# Mutating a nanobody against ubiquitin-related modifier 1

The starting design was a nanobody (VHH) that sat against helices and loops of ubiquitin-related modifier 1, using both its CDRs and its framework. All structures here were computer models, and the effects on binding were predicted from them rather than measured.

Target: MASDTLSLKIEFGGGLELLFSNIRSHKITLPHLVPIDNSMDGTSHVPSSSTPPSATDGDKPIKTKPADVTYLMHYLRDNLLKERAELFMENGTVRPGILVLINDTDWELEGEGEYELKDGDEIVFISTLHGG

Starting binder: QVQLQESGGGLVQAGGSLRLSCAASGSSYSIHPAGWYRQAPGKEREQVAGIDSKDNTVYADSVKGRFTISRDNDTVYLQMNSLKPEDTAVYYCAAIVVSKIRPDEAYLYWGQGTQVTVSS

Predicted structure:
Amino acid sequence: MASDTLSLKIEFGGGLELLFSNIRSHKITLPHLVPIDNSMDGTSHVPSSSTPPSATDGDKPIKTKPADVTYLMHYLRDNLLKERAELFMENGTVRPGILVLINDTDWELEGEGEYELKDGDEIVFISTLHGG
Amino acid sequence: QVQLQESGGGLVQAGGSLRLSCAASGSSYSIHPAGWYRQAPGKEREQVAGIDSKDNTVYADSVKGRFTISRDNDTVYLQMNSLKPEDTAVYYCAAIVVSKIRPDEAYLYWGQGTQVTVSS
Repeated sequence: MASDTLSLKIEFGGGLELLFSNIRSHKITLPHLVPIDNSMDGTSHVPSSSTPPSATDGDKPIKTKPADVTYLMHYLRDNLLKERAELFMENGTVRPGILVLINDTDWELEGEGEYELKDGDEIVFISTLHGG
Repeated sequence: QVQLQESGGGLVQAGGSLRLSCAASGSSYSIHPAGWYRQAPGKEREQVAGIDSKDNTVYADSVKGRFTISRDNDTVYLQMNSLKPEDTAVYYCAAIVVSKIRPDEAYLYWGQGTQVTVSS
């Protein structure tokens, strides 16, 4: 039976954990269905609850879609990232030089930001940039 | 070109102490958040301590109670007490380096590493 929520394991590496409270491993609970929302297009983004709106807008349900990696990235930026968001996300996706693995597979093979999250997925973000 | 520079490594007897320092090269940079990492031969690099821009700290279980990360202006320190042979490793500083002149210029840098050797 499909759950109303997804339980995900998120890992940061290559020093990227510095931006996420110095915690390498995070267990994240996301709604399975999320609103279809264009607020990520540069409007002032107000952090929202991770609980999906199941309430109707008037007499009609609010349109939803399955949560994907793009939704996850914005969730991480808006809820866990402590500073310097530009070092994690750029132009609606991860900053160049960040590798993304979905269950040990490069996300480029899984559809990148459009990959539909599944309960129990492990998503790894690794910075490959090194100073010096 | 900016570099993070670690100092304070060396040889010490078990039970002894060392204090590591990390700063960006030049005076026009600040560093925060930051972390100390270590890598022993044949092992993966691990974070031993981290500090954010509000001075909240985290520690690996293996060093809790013995290591203290701290920050003084634009220098990050790792005080290492009660050292054990198992602490022998190259220690690396990693940090977000922010230009004081151009604050939108910020990057994640790693230092070159400093050797810590704890003899029994």

Numbering runs sequentially along each chain, not by an antibody scheme. In the binder's framework, Y37, Q47 and W110 hydrogen-bonded to target E17, N22 and the G14 backbone, respectively. P33 in CDR1 rested on target L18 and E83, while S53 in CDR2 hydrogen-bonded to that same glutamate. CDR3 set I96 against target L19 and L87, and also reached target G15, R84 and G131.

## G50→Y

G50 in CDR2 only grazed target N22. With tyrosine there, predicted binding was impaired. The ring lay against target L18, S21 and N22 and hydrogen-bonded to the L18 backbone, but binder V58 lost its contact with N22. The added bulk probably disturbed an already close fit.

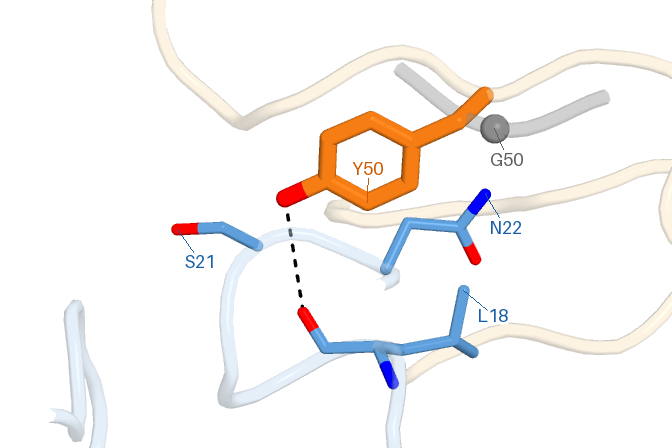
G50→Y beside target L18, S21 and N22, with the old side chain in gray, the new one in orange and target residues in blue. Each close-up shows one of several predicted models, with close polar atoms joined by dashes; the text counts only contacts that most of the models share.

## G35→R

G35 in CDR1 made marginal contact with target L18. Compared with the current lead, still the starting design, the arginine version was predicted to be a far poorer binder. It could not be placed reliably on the target, which suggested too little room for a long, charged side chain.

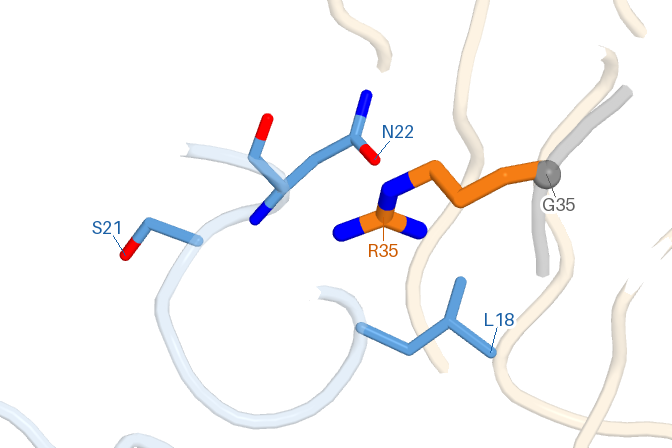
G35→R with target L18, S21 and N22.

## L108→R

L108 in CDR3 rested against target G15. The arginine variant lost much of its predicted affinity. No dependable binding arrangement emerged, so I can only infer that a charge was unwelcome beside this leucine-rich part of the target.

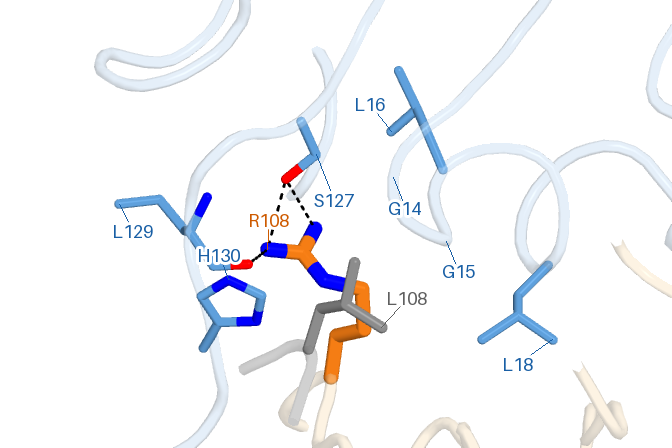
L108→R among target residues including G15, L16, L18 and S127.

## L108→F

The same leucine over target G15 was next changed to phenylalanine. The computed strength of binding shrank. F108 kept that contact, reached target L16, L19 and L87, and formed a backbone-to-backbone hydrogen bond with target G131. These contacts did not explain the drop, though a rigid ring may have fitted less comfortably than leucine.

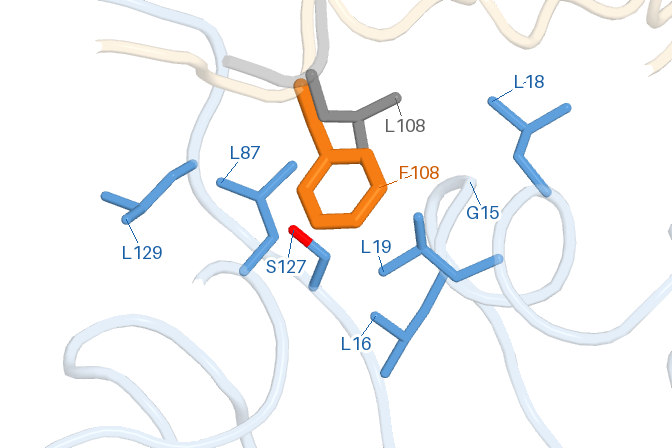
L108→F among target residues including G15, L16, L19 and L87.

## Y107→G

Y107 in CDR3 only brushed target L87 and R95. The predicted effect of replacing it with glycine was an improvement, and this design became the current lead. G107 remained in faint contact with L87 and added nothing new, leaving the gain unexplained by contacts. Possibly the aromatic ring had hindered the way the loop settled.

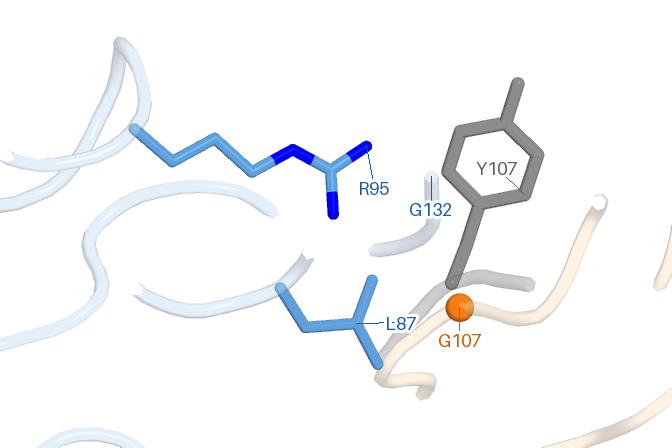
Y107→G with target L87, R95 and G132.

## K54→D

K54 in CDR2 had no lasting contact with the target. With aspartate there, modelled binding improved, and the mutation joined Y107→G in the current lead. D54 formed a salt bridge with target K82, and so did nearby binder D52. Reversing the charge likely removed repulsion between the lysines and created an acidic patch suited to K82.

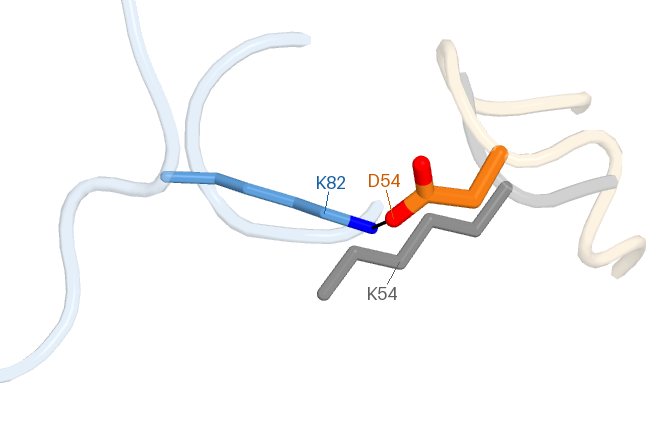
K54→D with target K82.

## L108→P

Proline replaced binder L108, which still lay on target G15. It was predicted to leave binding about unchanged and was not kept. P108 touched target G15 and S127. Elsewhere, binder I96 traded target L87 for L18, and the backbone of binder A106 hydrogen-bonded to target R95, while binder P103 and A106 let go of target R84. The gains and losses may have cancelled.

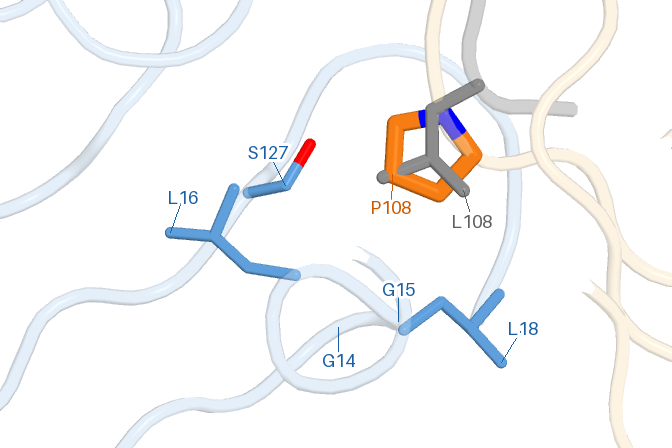
L108→P with target G14, G15, L16, L18 and S127.

## K100→R

K100 in CDR3 had no consistent partner on the target. The arginine variant roughly kept its predicted affinity, and the current lead stood. R100 found no partner either, so swapping one positive side chain for another presumably mattered little.

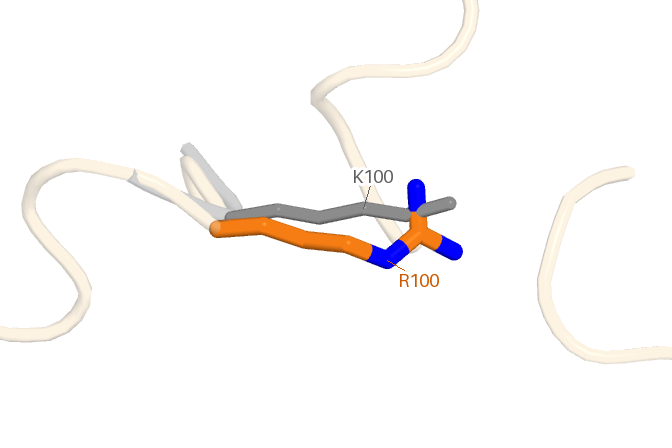
K100→R, with no target residue near enough to show.

## V98→D

V98 in CDR3 lightly touched target R84. With aspartate, the expected strength of binding persisted, and valine stayed in the current lead. D98 made a salt bridge with R84, but binder P103 and A106 lost their hold on that arginine, and binder W110 came off target G15. The new charge pair seemed to replace existing interactions rather than add to them.

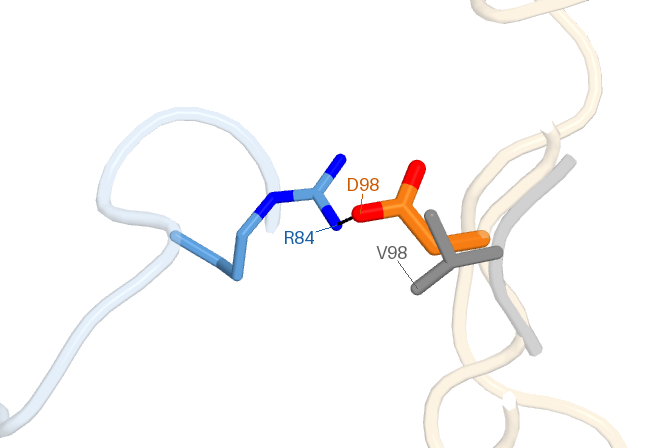
V98→D with target R84.

## A106→D

A106 in CDR3 leaned against target R84. The computed effect of aspartate here was neutral, so it was not carried forward. D106 kept the packing and added a salt bridge, while the backbone of binder P103 lost its hydrogen bond to R84. Again, one polar interaction apparently came at the price of another.

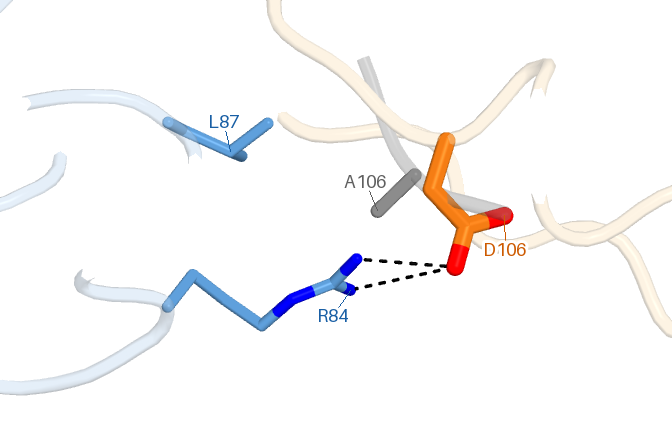
A106→D with target R84 and L87.

## G50→R

Binder G50, just within reach of target N22, was changed to arginine. Predicted binding was severely impaired. The complex was too uncertain for contacts to be read, but together with the tyrosine result, this pointed to a shortage of space at position 50.

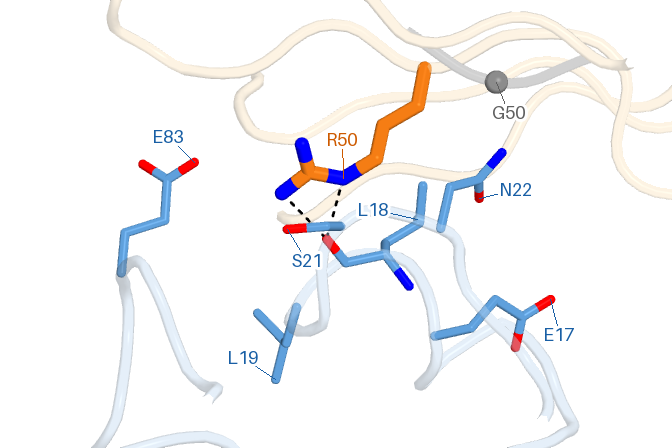
G50→R among target residues including E17, L18, N22 and E83.

## G35→T

Threonine replaced binder G35, which had skimmed target L18. This was predicted to make a poorer binder than the current lead. T35 packed against L18 and hydrogen-bonded to target N22, while binder Q47 switched to the N22 backbone. Binder D52 and D54 both lost their salt bridges to target K82. Even a small side chain here seemed to shift the interface at a cost elsewhere.

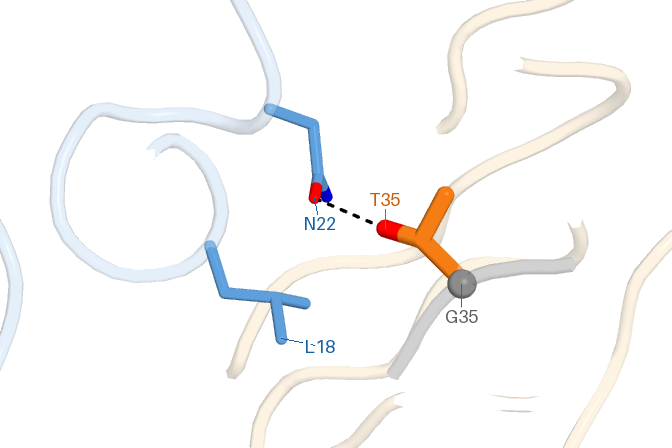
G35→T with target L18 and N22.

## L108→Y

Binder L108, seated on target G15, became tyrosine. The variant lost affinity in the prediction. Y108 spread across target G15, L16, L19, L87 and S127 and hydrogen-bonded to the L87 backbone. As with phenylalanine, broader contact did not help, perhaps because accommodating the ring strained the fit.

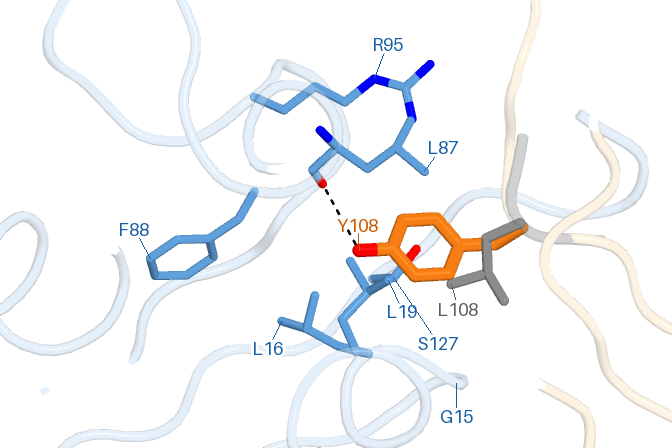
L108→Y among target residues including G15, L16, L19, L87 and S127.

## P103→G

P103 in CDR3 hydrogen-bonded to target R84 through its backbone. With glycine, modelled binding strength held about steady, and the current lead was retained. G103 made the same bond, suggesting that the main chain mattered here more than the proline ring.

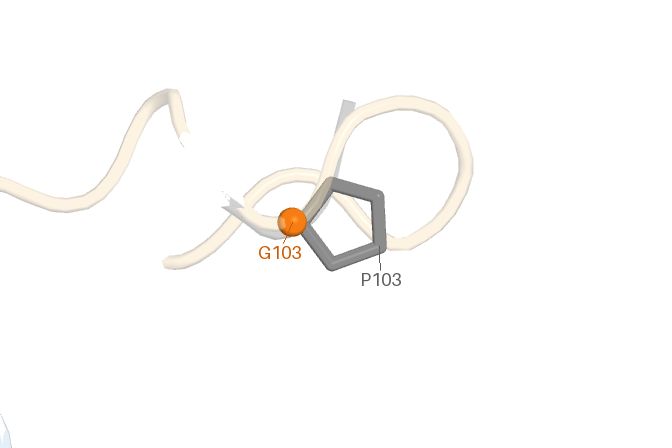
P103→G, with no target residue close enough to be drawn.

## G107→M

Binder G107, in slight contact with target L87, was changed to methionine. Judged against the current lead, the predicted effect was neutral, and glycine stayed. M107 brushed target L87 and R95, much as tyrosine had. The earlier gain therefore probably owed more to removing tyrosine than to anything special about glycine.

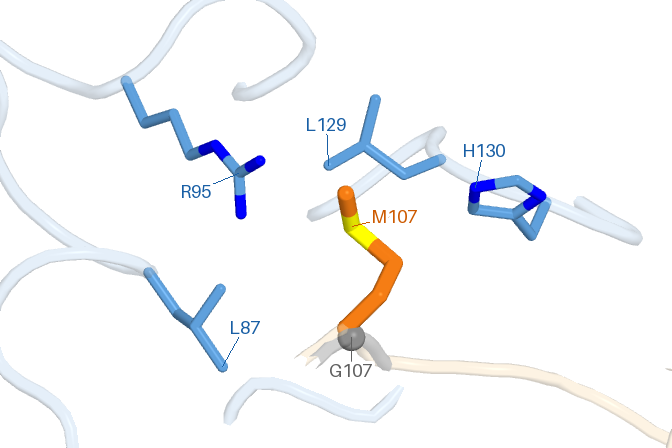
G107→M with target L87, R95, L129 and H130.

## Y107→G/K54→D

The best design overall carried Y107→G/K54→D. It was predicted to bind far better than the starting design, although confidence in its modelled interface was only moderate.

Final binder: QVQLQESGGGLVQAGGSLRLSCAASGSSYSIHPAGWYRQAPGKEREQVAGIDSDDNTVYADSVKGRFTISRDNDTVYLQMNSLKPEDTAVYYCAAIVVSKIRPDEAGLYWGQGTQVTVSS

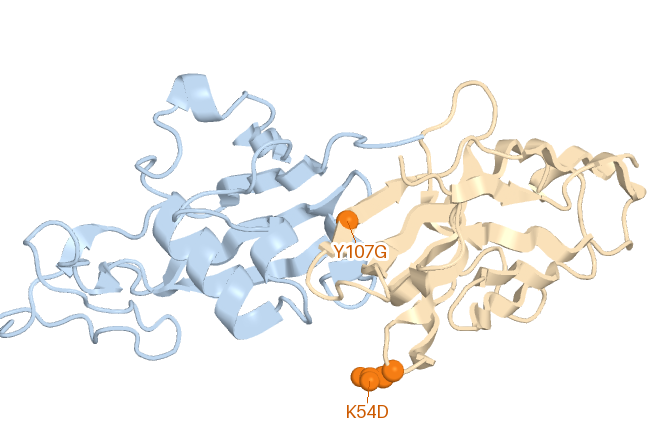
The final complex, with the target in pale blue, the binder in pale orange and the Y107→G/K54→D changes as orange spheres.

## What this target wanted from a binder

The predictions favored acidic side chains at binder 52 and 54 facing target K82, and glycine or methionine over tyrosine at binder 107. The rest of the interface used nonpolar P33 and I96 against the target's leucines, with hydrogen bonds from binder Y37, Q47, S53 and W110, though none of these was varied. Target R84 was held by binder A106 and the backbone at 103, and offering it an aspartate brought no net gain.

The predictions also favored glycine at binder 35 and 50, and a nonpolar, nonaromatic residue, leucine or proline, at 108. The changes to avoid were added bulk at 35 or 50, an aromatic ring at 108, and above all arginine at any of those three positions.